# Designing an antibody Fv against FliS

The target was the flagellar export chaperone FliS from Nocardioides.

Target sequence (residues named without a prefix): MTSMQSNARSAYTQNAVGTASPSTLLVMLFDRLVLDCERGLRATMARDNLEANKQYVHAQSIVSHLQGSLDPEGWSGGRELMALYAYLQRRLIQANVRHDVKVGREVVALTRHLRDTWKRAAQLVDQGAS

Starting Fv (heavy chain H: and light chain L:, each numbered sequentially): VH: EVQLQQSGPELVKPGASVKMSCKASGYDFTDYNMHWVKQKPGQGLEWIGYIDPKDGETKYNEKFKGKATLTSDKSSSTAYMELSSLTSEDSAVYYCARLEDDSYWGQGTLVTVSA VL: DIVMTQSPATLSVTPGDRVSLSCRASQSILGPIHWYRQKSHESPRLLIKYMSTLESGIPSRFSGSGSGSDFTLSINSVEPEDVGVYYCQNVFMGSYTFGSGTKLEIK

Predicted starting complex, target first:
């Protein structure tokens, strides 16, 4: 099995100790990243710059953690994923600093795509374990 | 309701330039990029580039760098595309479009390059 | 830089057939693609955004899937109204390039 889901999962070497599978923890990180971006966008639309900054900075910390956990040479898509994370970091800064709702919508869409991809991969692993 | 209204058809000579317009209504013009798309008769869609009306930043498909120039005017909610050094290969319908998330398209501007 | 190649160029089918339209990127991308349909003499219409999300008003017989460099639009029971040219669109990292197109015809 050399699918994108299997290859991408194997590129992450960190594991949270004690309470959930590595795939479950990764999906939880993506769920929170999406929530941060959605909250950041809503705050920007409401002109609440302090709240937007709080949410987008937290989103950036999640992306930094994902970047730090990824071995970009660990599988054929790793460099592309690292490039996507770098792009996402730049767009998060721009959404926050420029108060830019179209960049905010883009980061929400991209992070939702990432989350949905990894949730689907996690579901396939769980079903295959039976 | 979002509407993108484009300028009328153009008949131009080889070597000339043409500038067409796309007037947006029904949304905040600076909240979305404006894209331009080429379609030759009976052929597929080619993405030309976009402009960010908020600050005038552009991104171009490499194929169209030097051919197309994108500008906008926030006060009139109007995007513009200029095509330079026209040849018969530039004869096409040119669409403006808002492509992020939801998709809205202008009616197209027909450009015919004829000696 | 990324070229999106669609196959087949033309697909002739009978109403009720299940069809799959292929879109291949010239290099592996992680990012999403959109799918459009263009009917004769009309502007393109968005069908599927971000790989698999149906646009409002699009019937559930349409679905999208794929990863890496290979993407698929599926129609599980073609209807006569589905005739037109279908385009994939790369939206990876602010690129918006269209595929070469697949014409869907009813026999």

Every structure here was predicted, and every effect on binding was computed from those models rather than measured.

## Round 1. CDR-L2

The substitution L:M51->L was predicted to be harmless, with no real gain. Leucine lay against H113 as methionine had, so either hydrophobic side chain seemed adequate. Elsewhere, H:D55 lost its salt bridge to R98 at no evident cost. The starting design remained the baseline.

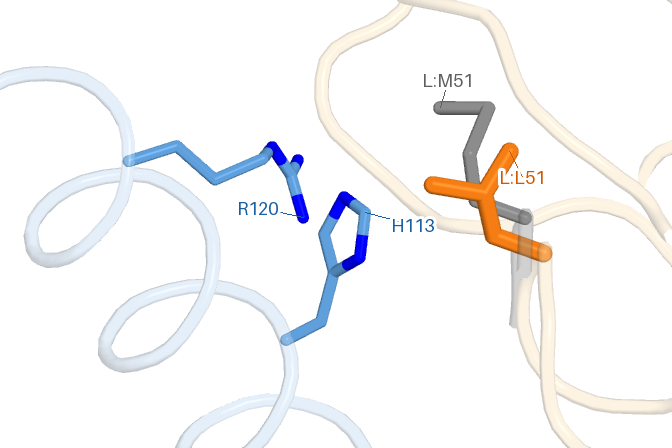
L:M51->L is shown near H113 and R120, with the old side chain gray, the new one orange and target residues blue. Each close-up shows one of several predicted models, with close polar atoms joined by dashes; the description keeps to bonds found in a majority of the models.

## Round 2. CDR-H1 and CDR-L2

With H:D31->K, H:Y32->F and L:Y50->F, computed binding went down sharply. In the baseline, H:D31 made a backbone hydrogen bond with R105, H:Y32 rested against the same arginine, and L:Y50 covered A109. The variant could not be placed reliably on the target. A lysine near K102 and R105 might have been repelled, but both tyrosines also lost their hydroxyls, so the cause stayed open. None was kept.

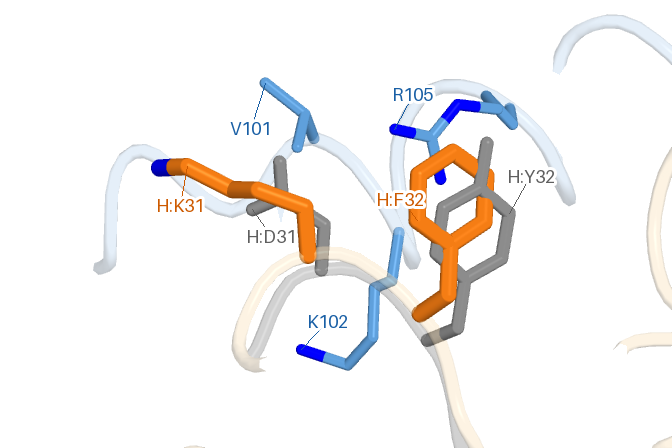
H:D31->K and H:Y32->F are shown with V101, K102 and R105.

## Round 3. CDR-H1, CDR-L2 and CDR-L3

The combination of H:Y32->W, L:M51->L and L:G94->Q came out ahead in the prediction. Tryptophan took over the contact with R105, offering a broader ring of the kind that stacks well with arginine. L:L51 stayed against H113, while L:Q94 grazed R91 as well as Y87, and L:M93 lost contact with A83. Since L:M51->L had been neutral alone, the other substitutions were the likelier contributors, though they could not be separated. All three entered the baseline.

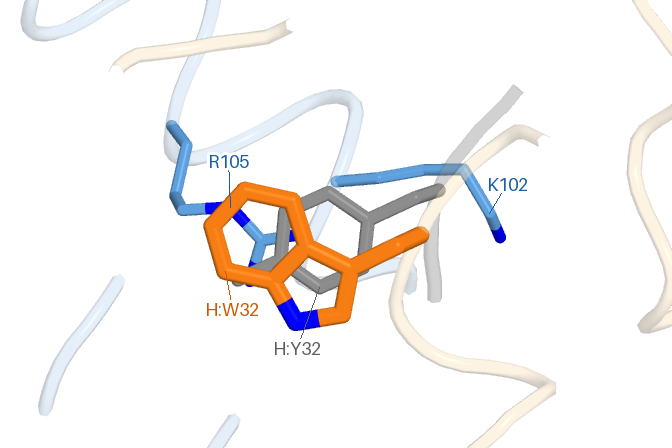
H:Y32->W is shown with K102 and R105.

## Round 4. CDR-H1

H:D31->E was predicted to be harmful. Glutamate preserved the backbone hydrogen bond with R105, but lost aspartate's packing against V101 and brought its negative charge close to D100. H:K54 also lost its hydrogen bond to the R98 backbone and ended up near the like-charged K102. The longer acid probably reached into an unfavorable electrostatic setting, and aspartate was retained.

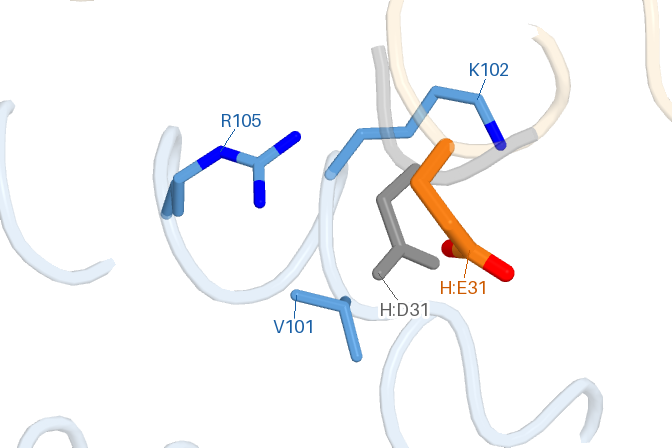
H:D31->E is shown with V101, K102 and R105.

## Round 5. CDR-H1, CDR-L1 and CDR-L3

Computed binding held level after H:D31->G, L:S28->K and L:F92->G. Glycine at H:31 kept the backbone bond with R105 without reaching V101, and glycine at L:92 gave up the contact with L84. L:K28 hydrogen-bonded to S76, where serine had only brushed E80, and L:Q94 gained a backbone hydrogen bond with Y87.

Gains may have offset losses. Still, the V101 contact and the bond from H:K54 to R98 vanished here too, which made charge repulsion the more plausible explanation for round 4. The baseline did not change.

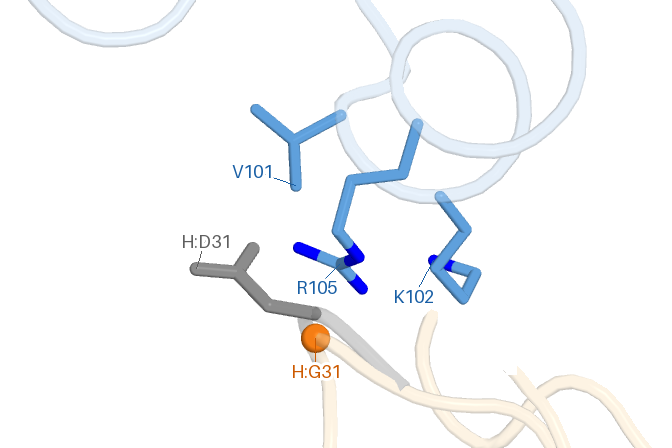
H:D31->G is shown with V101, K102 and R105.

## Round 6. CDR-L1

L:L30->G came out even in the prediction. Leucine had packed against E80 and L81 and made a backbone hydrogen bond with H113, whereas glycine only skimmed H113. The contacts did not explain why so much could be lost so cheaply, a reminder that a residue can touch the target without being essential. Leucine stayed in the baseline.

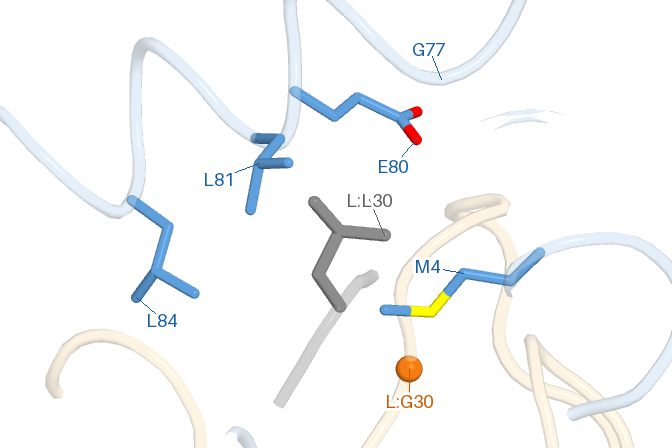
L:L30->G is shown with M4, G77, E80, L81 and L84.

## Round 7. CDR-H2, CDR-L1 and CDR-L2

Together, H:D52->N, L:G31->P and L:Y50->M were predicted to be very harmful, and no dependable binding arrangement emerged. H:D52 had formed a salt bridge with K102, despite lying near D100, and neutral asparagine could not supply that charge. Proline restricted the backbone where glycine had lightly touched H113, and methionine removed the ring over A109. Any of these could have been responsible, and all were discarded.

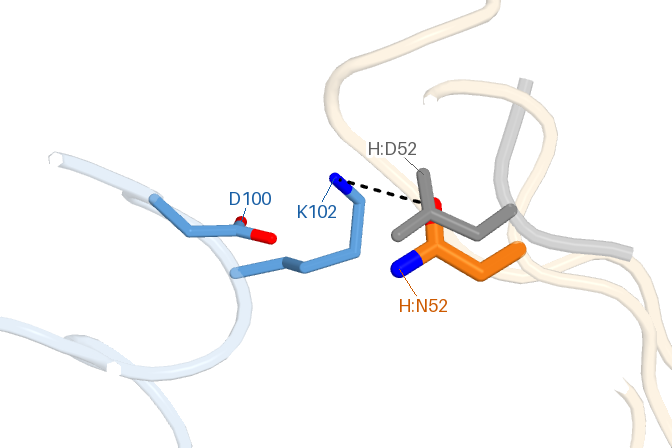
H:D52->N is shown with D100 and K102.

## Round 8. CDR-L1

Computed binding went up with L:P32->L. Proline had reached only H113, while leucine kept that contact and extended to L84 and L110. Nearby, L:S28 settled against E80. The longer nonpolar side chain probably filled a hydrophobic patch between target helices that proline had left partly uncovered. As a lone substitution it could be credited with the gain, and it joined the baseline.

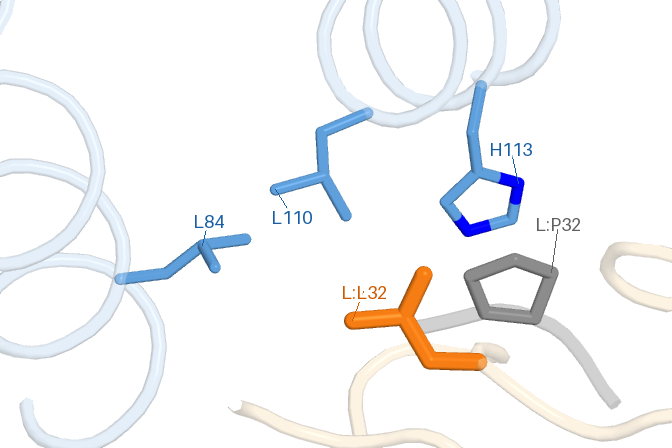
L:P32->L is shown with L84, L110 and H113.

## Round 9. CDR-L1

Tried alone, L:S28->K was predicted to be harmless but no better. Lysine kept serine's contact with E80 and added one with S76, yet formed no salt bridge. Placing a positive charge near an acid was apparently not enough to help, and serine remained.

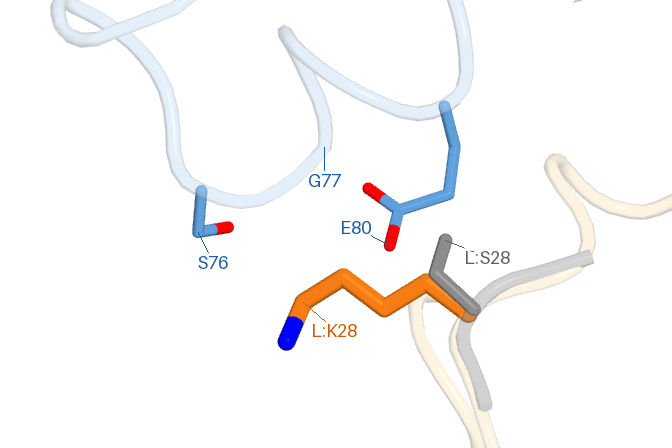
L:S28->K is shown with S76, G77 and E80.

## Round 10. CDR-H1

H:N33->D came out far behind in the prediction. Asparagine had packed against K102, and aspartate added a salt bridge to it, but the binder shifted on the target. The backbone hydrogen bonds from H:T30 to K102 and from H:D31 to R105 disappeared, as did the packing of H:D52 against K102. H:D28 and H:D31 paired with R47 instead, and L:L30 met A83.

Another acid near H:D52 may have upset the arrangement around K102. The new salt bridges did not compensate, and the substitution was dropped.

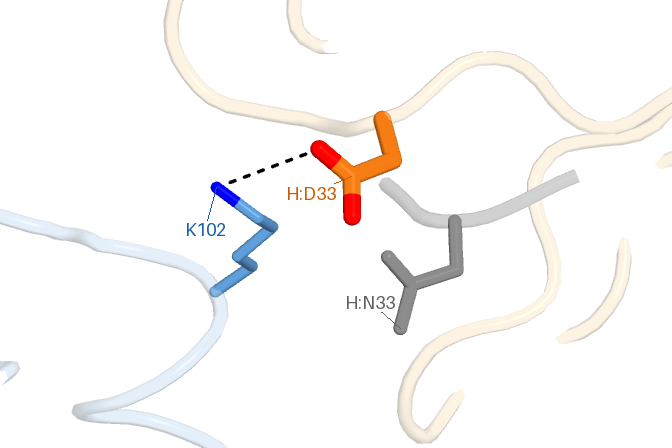
H:N33->D is shown with K102.

## Round 11. CDR-H3, CDR-L1 and CDR-L2

The set H:D101->L, L:L30->F and L:Y50->R sent computed binding steeply down. H:L101 packed against R105, which aspartate had only grazed, but removed a negative charge near that arginine. L:F30 reached W75 and left L84, which L:F92 now contacted. L:R50 lay against H113 in place of tyrosine's contact with A109. Putting a charge at that small nonpolar spot may have been costly, though no substitution was isolated. The baseline stood.

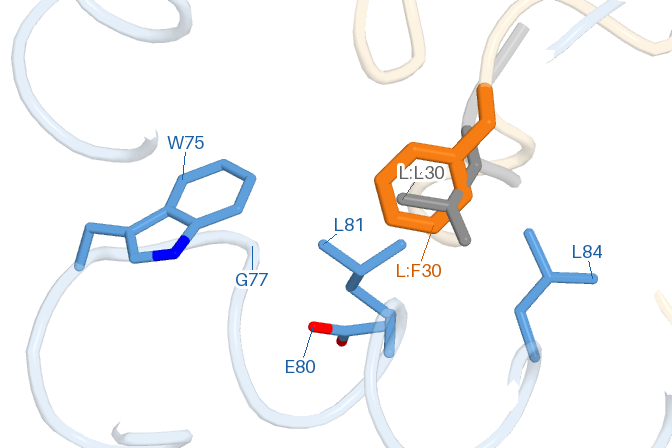
L:L30->F is shown with W75, G77, E80, L81 and L84.

## Round 12. CDR-H1

H:T30->Y left computed binding essentially unchanged. The backbone hydrogen bond with K102 gave way to a glancing contact, and H:D31 slipped off V101. The large ring found no substantial partner, and those lost contacts seemed dispensable here. Threonine was retained.

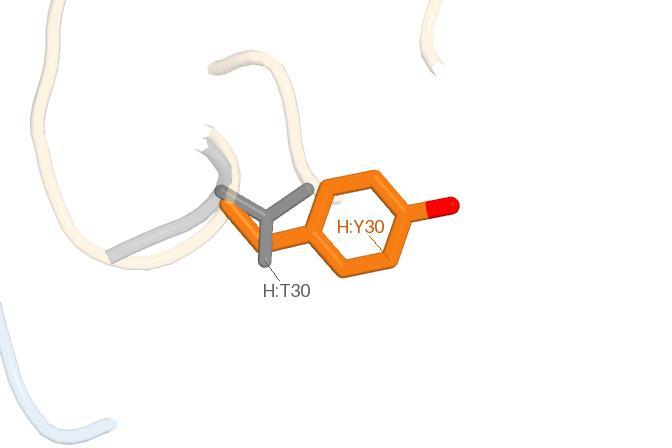
H:T30->Y is shown with no target residue close enough to be drawn.

## Round 13. CDR-H1, CDR-H3 and CDR-L3

H:N33->Y, H:S103->D and L:M93->L were jointly predicted to be helpful. Tyrosine maintained the packing against K102 and reached R91 with a new hydrogen bond. L:L93 kept methionine's contacts with L84 and Y87 but not A83. Neither serine nor aspartate at H:103 engaged the target consistently, and H:D55 lost its salt bridge to R98.

Tyrosine offered the most visible explanation, since it added reach without the charge introduced in round 10, but its share was not tested separately. All three were carried into the baseline.

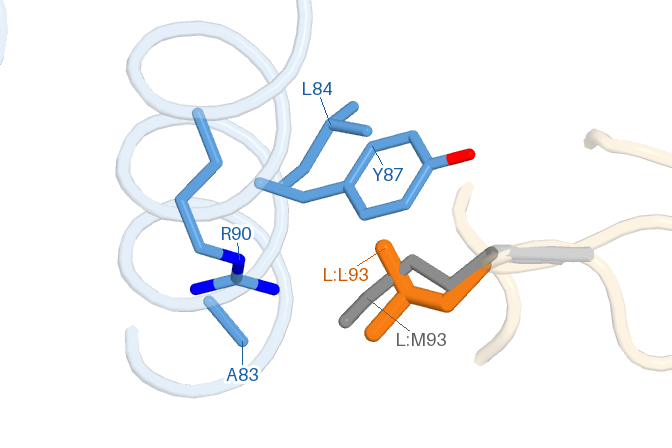
L:M93->L is shown with A83, L84, Y87 and R90.

## Round 14. CDR-L2

L:L51->Q was predicted to be neutral. Leucine by now only brushed H113 and R120, and glutamine brushed R120 alone. With methionine, leucine and glutamine all tolerated, this position appeared peripheral. The baseline kept leucine.

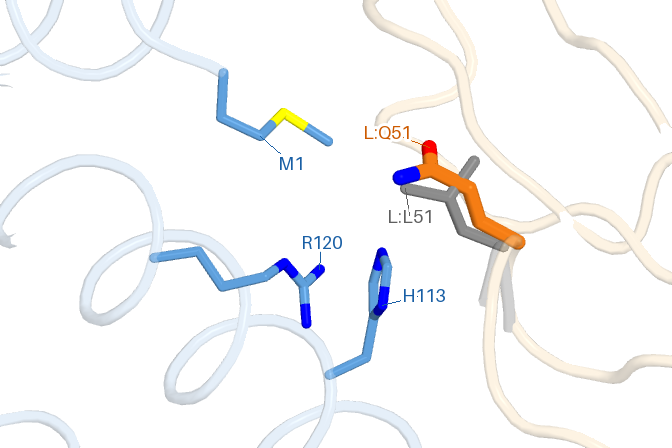
L:L51->Q is shown with M1, H113 and R120.

## Round 15. CDR-H2, CDR-L2 and CDR-L3

A variant carrying H:K54->E, L:Y50->F and L:F92->H came out behind in the prediction. H:E54 lost lysine's hydrogen bond to the R98 backbone and only grazed K102. L:F50 preserved the packing against A109 and H113, and L:H92 contacted L84 where phenylalanine had contacted E80. The same R98 bond had been lost without a net penalty in round 5, so the charge reversal or the light-chain changes may have mattered more. None was adopted.

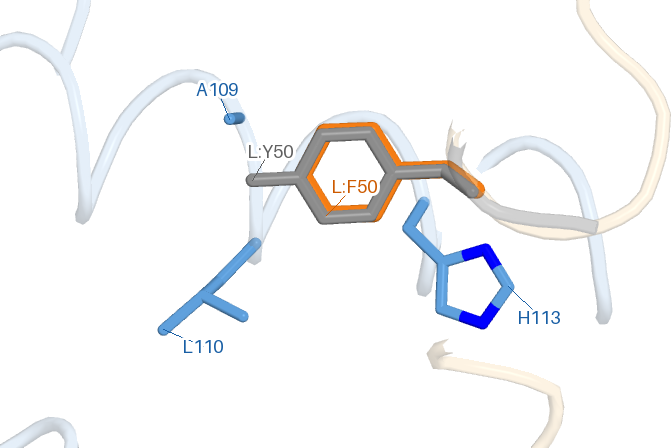
L:Y50->F is shown with A109, L110 and H113.

## Round 16. CDR-H1 and CDR-L1

Computed binding went down heavily with H:W32->E, H:Y33->L and L:L32->Q. H:E32 replaced ring packing on R105 with a salt bridge, H:L33 kept K102 but lost the bond to R91, and L:Q32 held only L110, leaving L84 and H113.

As in round 10, H:D28 paired with R47, while H:T30 and H:D31 lost their backbone bonds. H:D31 also left V101, and L:L30 and L:F92 moved onto L110. This suggested that the binder had slid once its aromatic and hydrophobic anchors were replaced together. The baseline was retained.

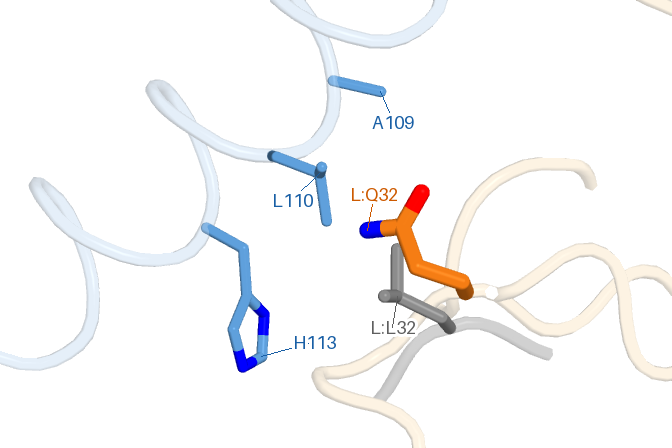
L:L32->Q is shown with A109, L110 and H113, with the old binder laid onto the new pose.

## The final design

The best design was the baseline established in round 13. It carried H:Y32->W, H:N33->Y, H:S103->D, L:P32->L, L:M51->L, L:M93->L and L:G94->Q. It came out far ahead of the start in the prediction, with a confidently modelled interface.

Final Fv: VH: EVQLQQSGPELVKPGASVKMSCKASGYDFTDWYMHWVKQKPGQGLEWIGYIDPKDGETKYNEKFKGKATLTSDKSSSTAYMELSSLTSEDSAVYYCARLEDDDYWGQGTLVTVSA VL: DIVMTQSPATLSVTPGDRVSLSCRASQSILGLIHWYRQKSHESPRLLIKYLSTLESGIPSRFSGSGSGSDFTLSINSVEPEDVGVYYCQNVFLQSYTFGSGTKLEIK

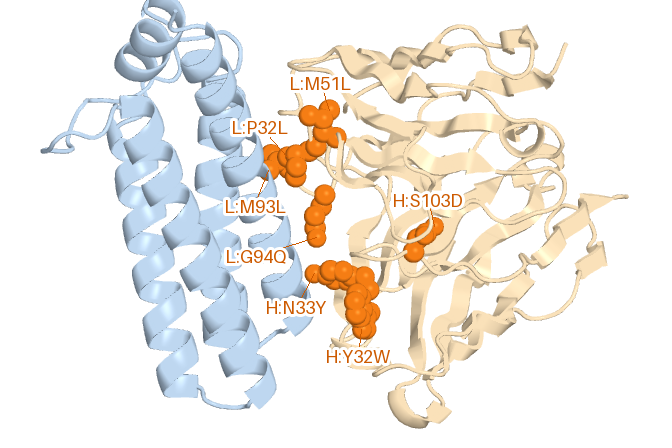
The whole final complex is shown with the target pale blue, the binder pale orange and side chains that differ from the start as orange spheres.

## What this target wants from a binder

On the light chain, the predictions favored nonpolar coverage of the target's helices. The clearest case was leucine at L:32, spanning L84, L110 and H113. The best design also placed leucine at L:93 against L84 and Y87, and tyrosine at L:50 against A109 and H113. Every variant replacing that tyrosine fell behind, although each carried other substitutions too.

On the heavy chain, the favored design met a basic surface with aromatic rings and well-placed acids. Tryptophan at H:32 lay against R105, and tyrosine at H:33 linked K102 and R91, though both arrived in combinations. H:D52 paired with K102 and H:E57 with R98, while H:K54 bonded to the R98 backbone. H:31 accommodated a short residue, aspartate or glycine, that preserved the backbone bond with R105.

Positions H:30, L:28, L:30 and L:51 tolerated the single substitutions tried, without predicted gain. The predictions argued against glutamate at H:31, aspartate at H:33, and replacing the aromatic and leucine anchors together. Above all, they favored keeping the established packing and orientation over adding salt bridges at their expense.